# A nanobody against a bacterial cytotoxin

One leucine stands out on the surface of this bacterial cytotoxin. It lies near the end of a helix, and all three complementarity-determining regions (CDRs) of the starting nanobody converge on it. Structures and outcomes here are computed rather than measured, with each mutation's effect deduced from how highly the predicted interface is rated.

Target sequence: MRVARDPQFIREFTALPKTMQERATQKLALFLENPRHPSLRVKKMEGRGNVWEARITRDYRFTFEIIGDLCKLRRIGTHDILKRP

Starting nanobody: QVQLQESGGGLVQPGGSLRLSCSASGSTSNIYMVGWYRQALGKQRELVANIFLDLMIKYIDSVKGRFTISRDNAKNMVYLQMNSLKPEDTAVYFCNARALGSRFGGRGTQYWGQGTQVTVSS

Modelled complex:
């Protein structure tokens, strides 16, 4: 498996508050090591092809796409990103 | 498989500087985190600094402002610039890389170098 980051993901990560960047890093590291961990609440988004969501905190999410052996990180932010994941 | 090789360790006086290098070879495309750990005699191995996804750098408090981690992806190199060295920095320093598993949902793997000795003594 390989991991890539969309330019939008990079911009949104950088725009997070510093404390949320640290929290997101912890959750992203957990996700890359063990994506089945229950706290991540990983689920596939209906009607969005290969797009998935995962939980950082109650209010923060990230989305990703699985393309063969590539995990592509798409969006990160509040749950509002789920409107356009 | 990933192979890591450290270099740049040695003996230095307090207040001195060293630059550690770590060369990564093999199947490096699945690495998502690189870092440096150290182990002093009689102590547990501890994180010194890491780089996560080229997005976030972390240092332990005792080295902040003195050590700088950096990465050259084109050369598959990781560096640790160590300034203002103190006797308490004496340890074996290990390069570490964490890689994704072979498939989604699979467990990842850690890779370690053999270590390089840093000794800070008058």
């Amino acid at each position: 498996m390989r991991v890539a980051r969309d330019p939008q993901f990079i911009r949104e990560f950088t725009a997070l508050p510093k404390t949320m960047q640290e929290r997101a890093t912890q959750k992203l590291a957990l996700f890359l090591e063990n994506p089945r961990h229950p706290s991540l609440r990983v689920k596939k988004m209906e009607g969005r092809g290969n797009v998935w969501e995962a939980r950082i905190t109650r209010d923060y999410r990230f989305t990703f796409e699985i393309i063969g052996d590539l995990c592509k990180l798409r969006r990160i932010g509040t749950h509002d990103i789920l409107k356009r994941p | 498989q990933v192979q890591l090789q450290e270099s740049g360790g040695g003996l230095v006086q307090p207040g001195g500087s060293l630059r550690l290098s770590c060369s990564a070879s093999g199947s490096t495309s699945n690495i998502y985190m690189v870092g440096w750990y150290r182990q002093a005699l009689g102590k547990q191995r501890e994180l010194v600094a890491n780089i996560f996804l080229d997005l976030m750098i972390k240092y332990i408090d005792s080295v902040k402002g003195r050590f700088t981690i950096s990465r050259d992806n084109a050369k598959n190199m990781v560096y640790l610039q160590m300034n203002s060295l103190k006797p308490e920095d004496t340890a074996v320093y290990f390069c570490n890389a964490r890689a994704l598993g072979s498939r989604f949902g699979g467990r990842g793997t850690q890779y370690w170098g053999q270590g390089t000795q840093v000794t800070v003594s008058s």

Numbering runs sequentially along each chain and follows no antibody scheme. The leucine is target L32. CDR2 lies along its helix and reaches target R5, I10 and F13, while CDR3 covers the target's N-terminus and a hydrophobic patch around F31, F64 and I66. Every mutation is in the nanobody, and each variant is compared with the reference, the best design up to that point.

## CDR3 and the surroundings of target L32

The first variant, T109S, removes a methyl group from a CDR3 threonine that has no steady hold on the target. Predicted affinity is essentially unchanged. Serine makes no steady contact either, which probably explains the indifference, and the starting design remains the reference.

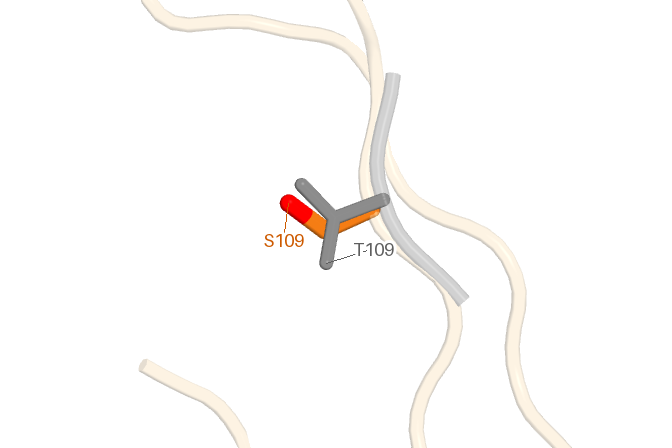
T109S, with no target residue near enough to draw; close-ups show the old side chain in gray, the new in orange and target residues in blue. Throughout, dashed lines are the polar contacts of just the one model drawn; a bond that most other predictions lack is treated as absent in the text.

Y32F/M56T/G101L alters all three loops. Nanobody Y32 rests on target L32, M56 lies against target Q21, E22 and T25, and G101 forms a backbone hydrogen bond with target M1. The modelled interface deteriorates. The phenylalanine adds contact with target E33 and the leucine keeps the backbone bond, but threonine touches only target F13. Lost packing along the helix may contribute, although the three mutations cannot be separated.

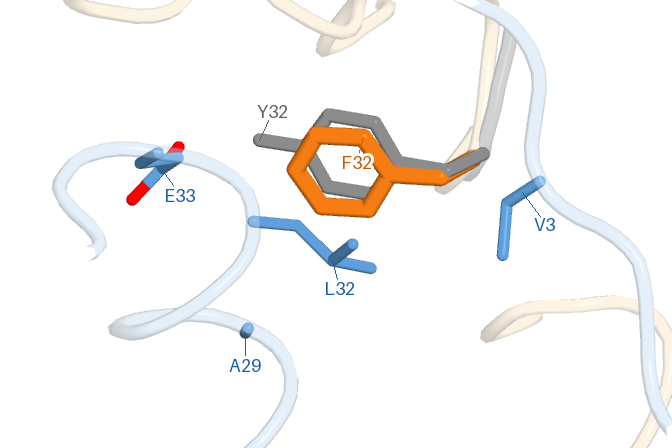
Y32F beside target V3, A29, L32 and E33.

In L100I/G106E, the leucine being replaced contacts target M1, R2, V3 and L32, while the glycine only grazes target E33. Predicted affinity increases, and this variant becomes the reference. Isoleucine keeps target M1 and L32, and glutamate stays peripheral. Nearby, nanobody S102 gains a backbone hydrogen bond to target M1, and F104 trades target P35 for W52. CDR3 may be better seated, through either mutation or both.

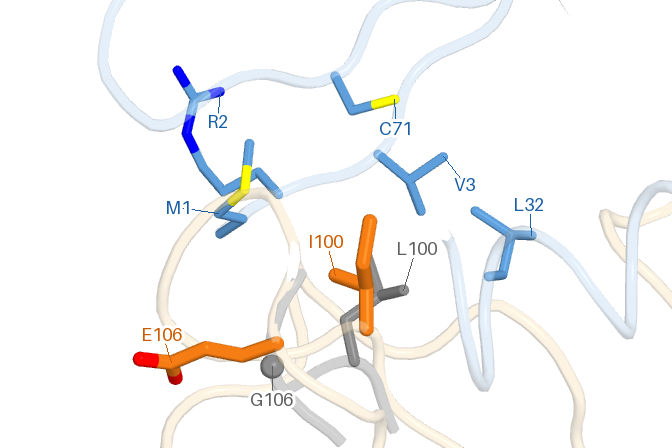
L100I/G106E, with target M1, R2, V3, L32 and C71.

G105W puts a large ring on a glycine whose backbone hydrogen-bonds to target R36. The calculation is indifferent, and the reference stands. Tryptophan retains the bond and spreads over target P35, R36, V42 and W52. There is evidently room here, but the added contacts bring no predicted benefit.

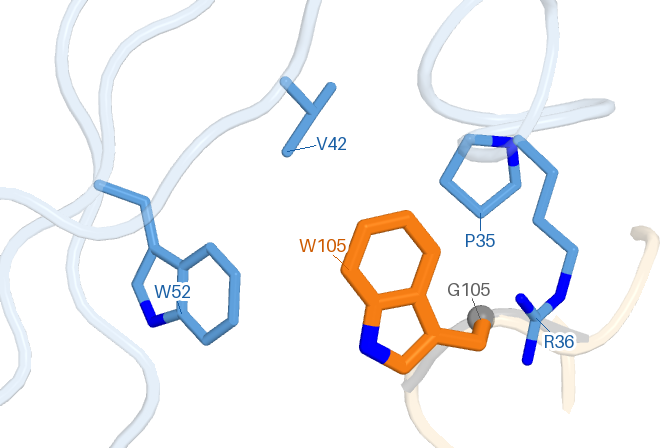
G105W among target P35, R36, V42 and W52.

I31E introduces a charge in CDR1, where isoleucine has no lasting target contact. Predicted affinity decreases sharply. Glutamate merely brushes target A29 and L32, while nanobody Y32 loses target L32 and L53 loses target V3. The isoleucine may support the loops from behind, or a carboxylate may be costly so near a nonpolar surface.

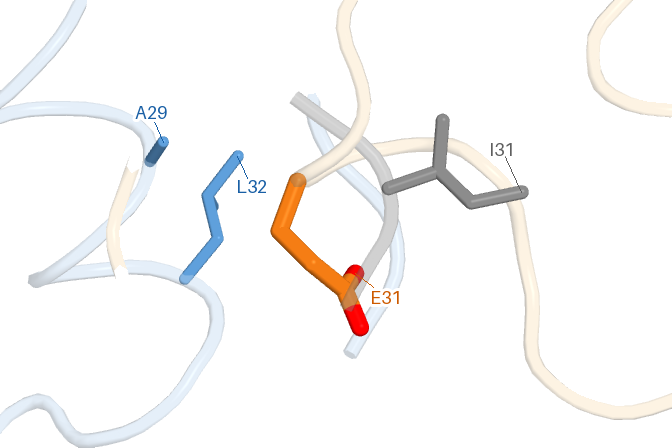
I31E near target A29 and L32, with the previous binder superposed on the new pose.

I100F/F104S changes two hydrophobic CDR3 residues: I100 sits on target M1 and L32, and F104 on target M1, F31, W52, F64 and I66. The pair is strongly disfavored by the calculation, which yields no reliable pose. Serine is too small and polar to replace the ring, and phenylalanine might crowd position 100, but neither explanation can be checked against contacts.

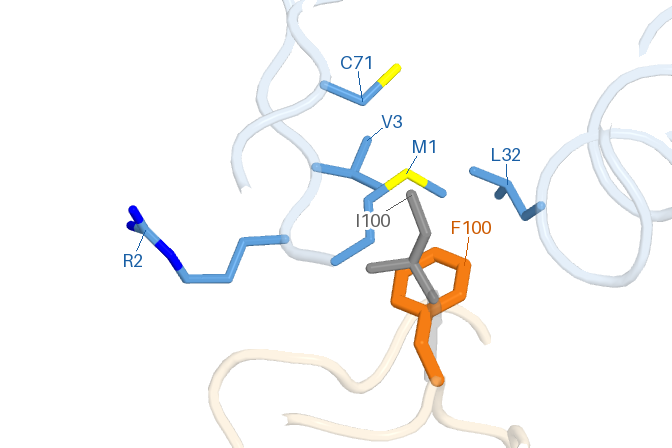
I100F with target M1, R2, V3, L32 and C71.

Y32F now comes alone, removing the hydroxyl from the tyrosine that leans on target L32. The modelled interface improves, making this the new reference. Phenylalanine contacts target A29, L32 and E33. Salt bridges appear from nanobody D54 to target R5 and from R98 to target E33, while nanobody L53 gives up target L32 and its backbone bond to R5. The less polar ring probably settles more readily against the helix. This also points to M56T or G101L as the liability in the earlier triple variant.

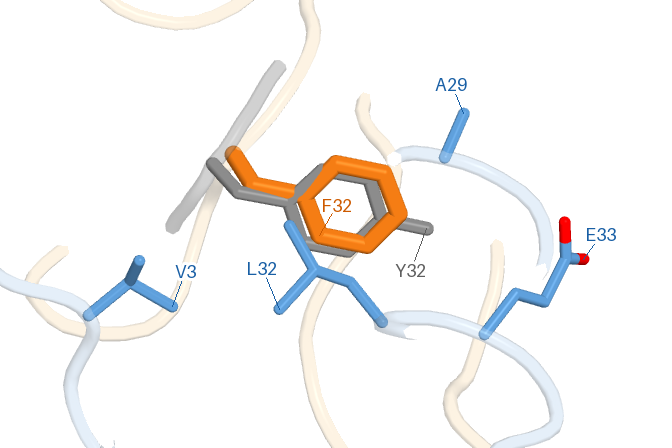
Y32F against target V3, A29, L32 and E33.

## CDR2, target R5 and the helical face

F32L/L55F exchanges aromatic and aliphatic side chains. Nanobody F32 covers target A29, L32 and E33, and L55 nestles among target F9, I10 and F13. The exchange is predicted to impair binding severely. The new leucine touches target V3 and L32, and the new ring meets target R5, I10 and F13. Nanobody F52 and M56 lose contacts along the helix, suggesting that one or both shapes shift CDR2.

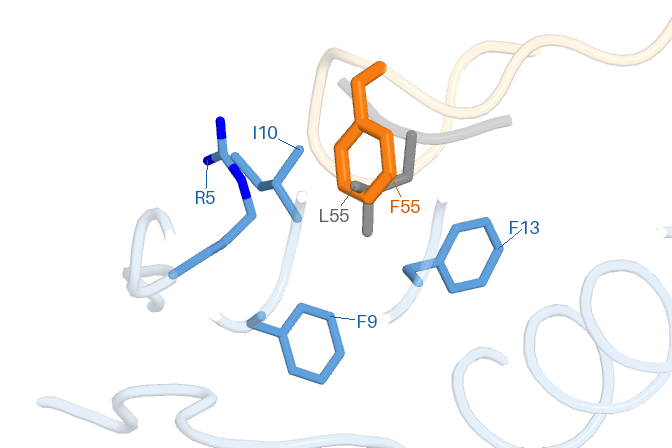
L55F beside target R5, F9, I10 and F13.

L53R replaces a leucine that lies against target R5. Predicted affinity decreases steeply. Arginine makes only glancing contact with target V3, and nanobody L55 loses target I10. Leucine can cover the aliphatic stem of target R5, whereas a second positive charge is probably repelled.

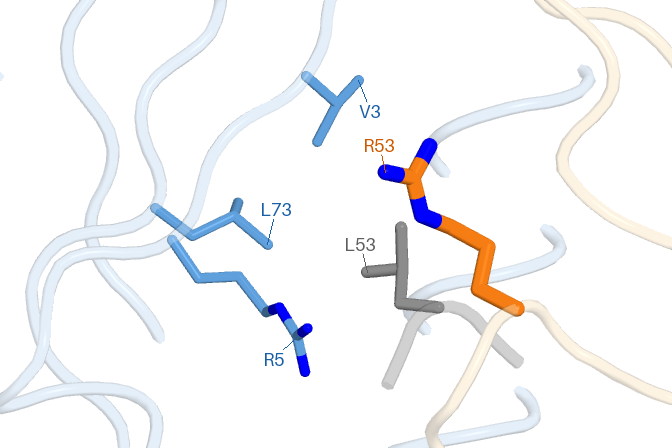
L53R near target V3, R5 and L73.

F32M/I100L/G105E changes the ring on target A29, L32 and E33, the isoleucine on target M1 and L32, and the glycine bonded to target R36. The modelled interface deteriorates greatly. Glutamate forms a salt bridge with target R36 and leucine regains target R2 and V3. However, methionine misses target A29, the bridge from nanobody D54 breaks, and M56 loses target F13 and Q21. The new ion pair apparently cannot offset the combined disturbance.

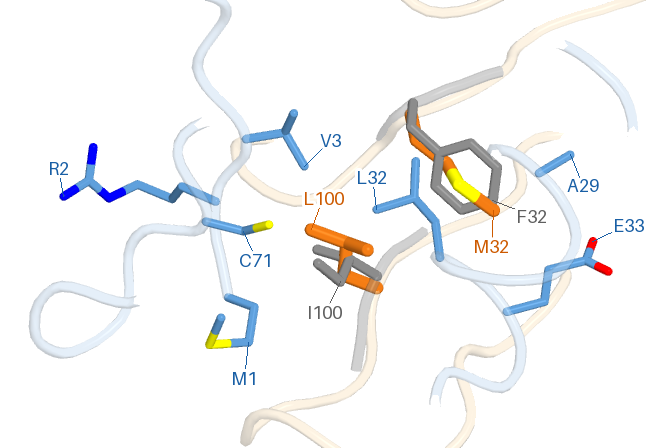
I100L and F32M, with target M1, R2, V3, A29, L32 and E33.

F52L/M56R concerns the helical face, where nanobody F52 spans target T25, L28, A29 and L32, and M56 touches target F13, Q21, E22 and T25. The variant is disfavored by the calculation. Arginine hydrogen-bonds to target Q21 and pairs with E22, but leucine reaches only target T25 and A29. Exposed polar contacts may be poor compensation for uncovering the target's leucines.

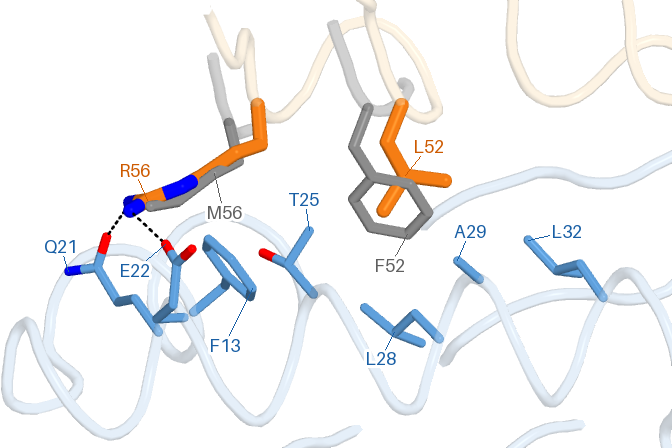
M56R and F52L along target F13, Q21, E22, T25, L28, A29 and L32.

D54V removes the carboxylate paired with target R5. Predicted affinity decreases. Valine hardly reaches the arginine, and although nanobody L53 recovers its backbone bond to R5, the lost salt bridge is the likely cost.

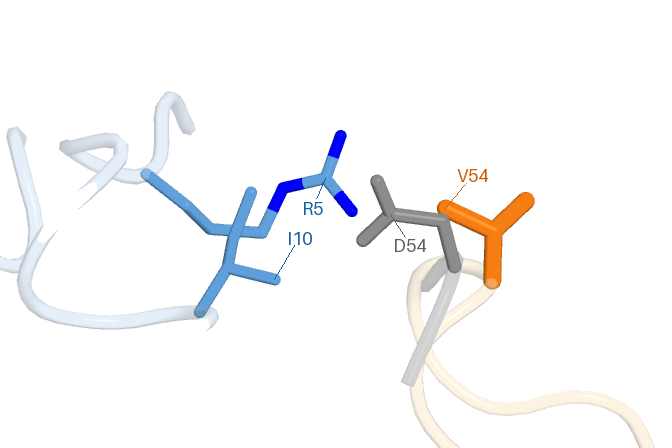
D54V near target R5 and I10.

L53M/G101L alters the leucine on target R5 and the glycine bonded to the backbone of target M1. Together they are predicted to impair binding. Methionine contacts target V3 and R5. The new leucine touches target M1 and P35, and its backbone now bonds to target L32. Nanobody F104 loses target F31 and W52, and F52 loses target L32. Both variants containing G101L fare worse, hinting that a bulky side chain is unwelcome there, though it never appears alone.

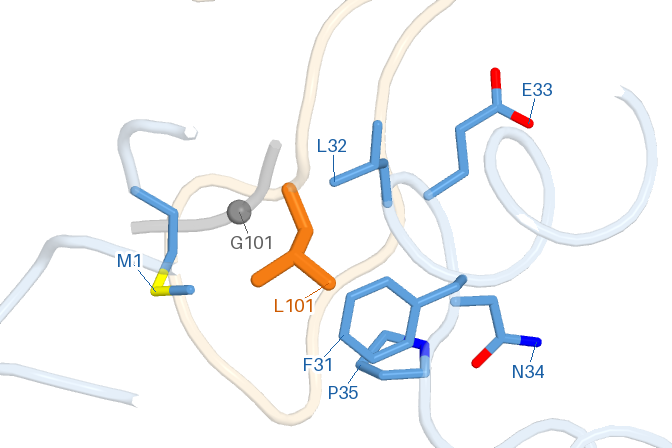
G101L amid target M1, F31, L32, E33, N34 and P35.

F52L/R103S again shrinks the ring spanning target T25, L28, A29 and L32, this time together with an arginine that skims target M1. The modelled interface deteriorates. Serine is just as marginal as the arginine, while leucine again misses target L28 and L32, and nanobody D54 loses its salt bridge. The recurrence casts suspicion on F52L.

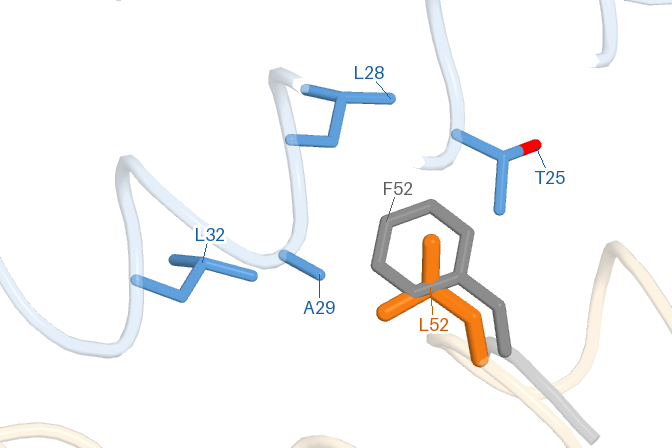
F52L facing target T25, L28, A29 and L32.

F52I/I100L puts a β-branched residue in place of that same ring and reverts the isoleucine on target M1 and L32. Predicted affinity decreases. Leucine regains target R2 and V3, but the new isoleucine retains only target T25, and the bridge from nanobody D54 disappears. Every aliphatic replacement at position 52 covers less of the helix, a plausible common cause, although each comes with another mutation.

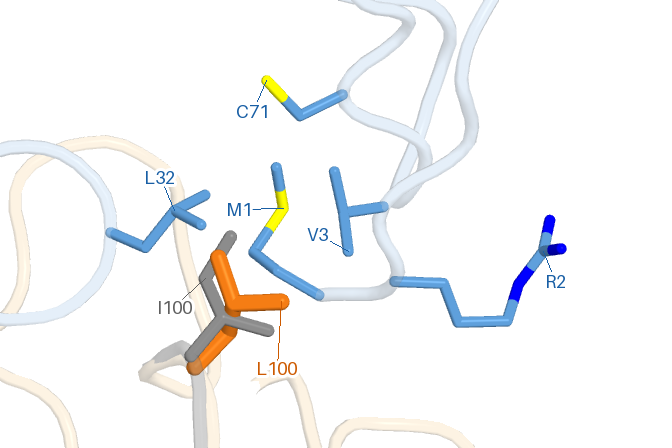
I100L with target M1, R2, V3, L32 and C71.

## The rim of the site and the span of CDR3

K58Q neutralizes a CDR2 lysine with no persistent target contact. Predicted affinity holds level, and the reference is kept. Glutamine only just reaches target E22 and T25, probably too lightly to matter.

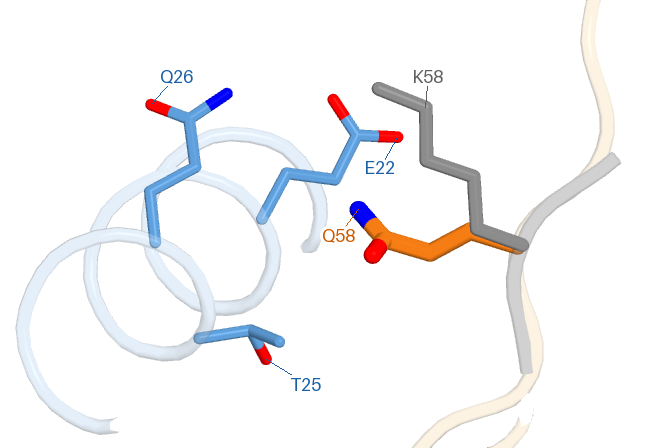
K58Q near target E22, T25 and Q26.

In S29Y/S102P/Q110R, nanobody S29 touches target R2, S102 bonds to the backbone of target M1, and Q110 hydrogen-bonds to target E33. The combination is predicted to improve binding and is carried forward as the reference. Tyrosine lies against target R2, proline preserves the backbone bond, and arginine forms a salt bridge with target E33. A broader contact surface, a stiffer loop and charge pairing could each contribute, and none is tested separately.

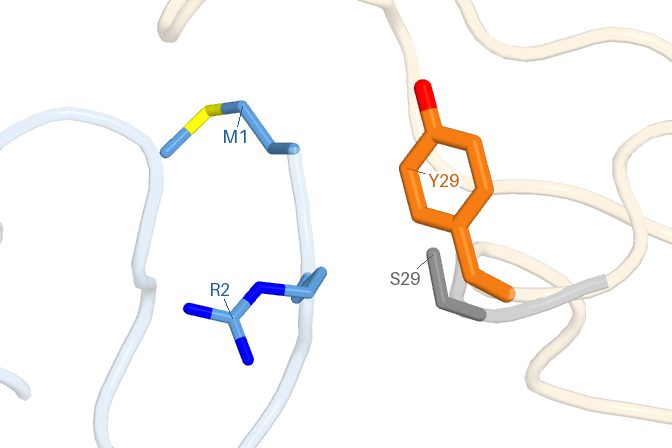
S29Y beside target M1 and R2.

F104Y adds a hydroxyl to the ring lodged among target M1, F31, W52, F64 and I66. The modelled interface is about as good as before, so phenylalanine stays. Tyrosine exchanges target W52 for P35 and keeps the rest, suggesting that either aromatic ring suits this patch.

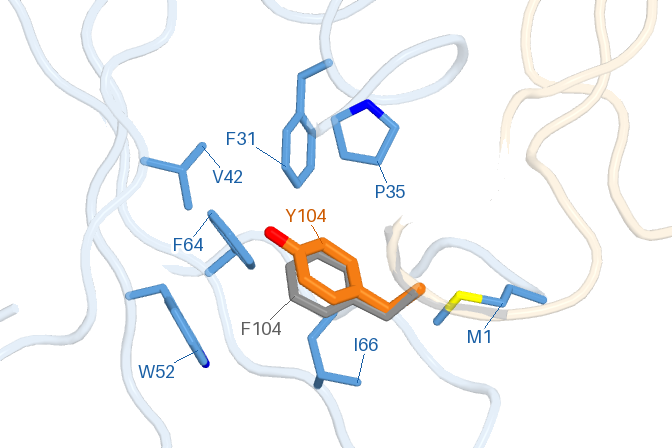
F104Y among target M1, F31, P35, V42, W52, F64 and I66.

G108H adds a side chain where glycine makes a backbone hydrogen bond with target E33. The mutation is disfavored by the calculation. Histidine has no steady target contact, nanobody G105 loses its bond to target R36, and R107 and F104 let go of target N34 and W52, respectively. Glycine probably permits a close approach or backbone conformation on which this stretch depends.

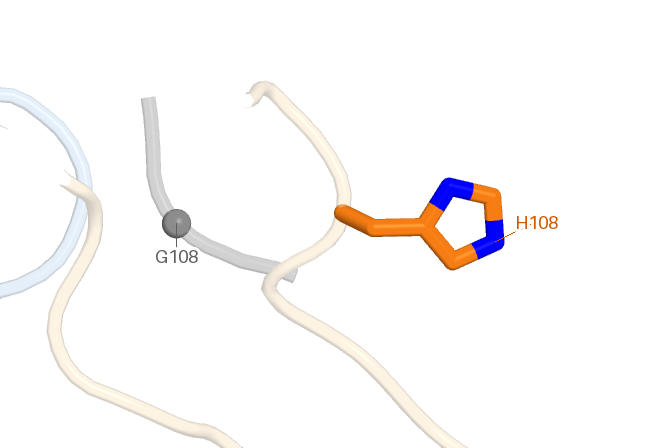
G108H, with the previous binder superposed on the new pose and no target residue near enough to draw.

## What the site asks of a binder

The best design carries S29Y/Y32F/L100I/S102P/G106E/Q110R. Its interface is confidently modelled, and its predicted affinity is far above that of the starting nanobody.

Final nanobody: QVQLQESGGGLVQPGGSLRLSCSASGSTYNIFMVGWYRQALGKQRELVANIFLDLMIKYIDSVKGRFTISRDNAKNMVYLQMNSLKPEDTAVYFCNARAIGPRFGERGTRYWGQGTQVTVSS

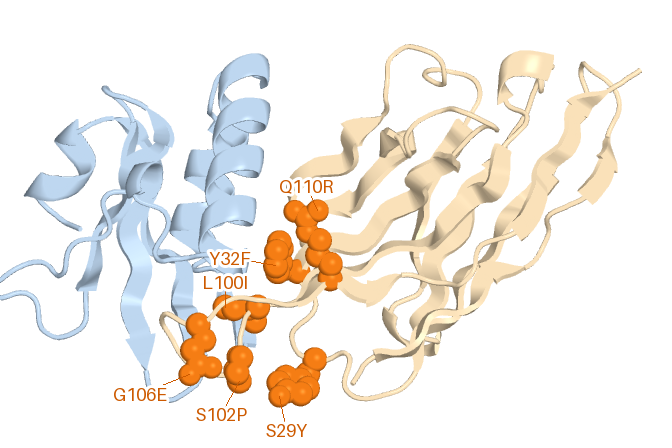
The final complex, with the target in pale blue, the binder in pale orange and side chains that differ from the start as orange spheres.

The predictions favor a hydrophobic center around target L32, covered by phenylalanines at nanobody positions 32 and 52 and by isoleucine at 100. An aromatic ring at 104 suits the patch formed by target F31, F64 and I66. In CDR2, the favored design keeps L53 on target V3 and R5, L55 among target F9, I10 and F13, and M56 near target Q21 and E22.

Around this center, the calculation favors complementary charges, with nanobody D54 facing target R5 and both R98 and R110 facing target E33. CDR3 also binds through its backbone, from G101 and P102 to target M1, G105 to target R36, and G108 to target E33.

The predictions argue against charge at nanobody positions 31 and 53, loss of the acid at 54, and bulk at 108. Less certainly, because those mutations come in combinations, they discourage bulk at 101 and nonaromatic residues at 32, 52 or 104. Extra contacts at the rim bring little predicted benefit by themselves, and the favored designs are those that keep the central packing and backbone bonds in place.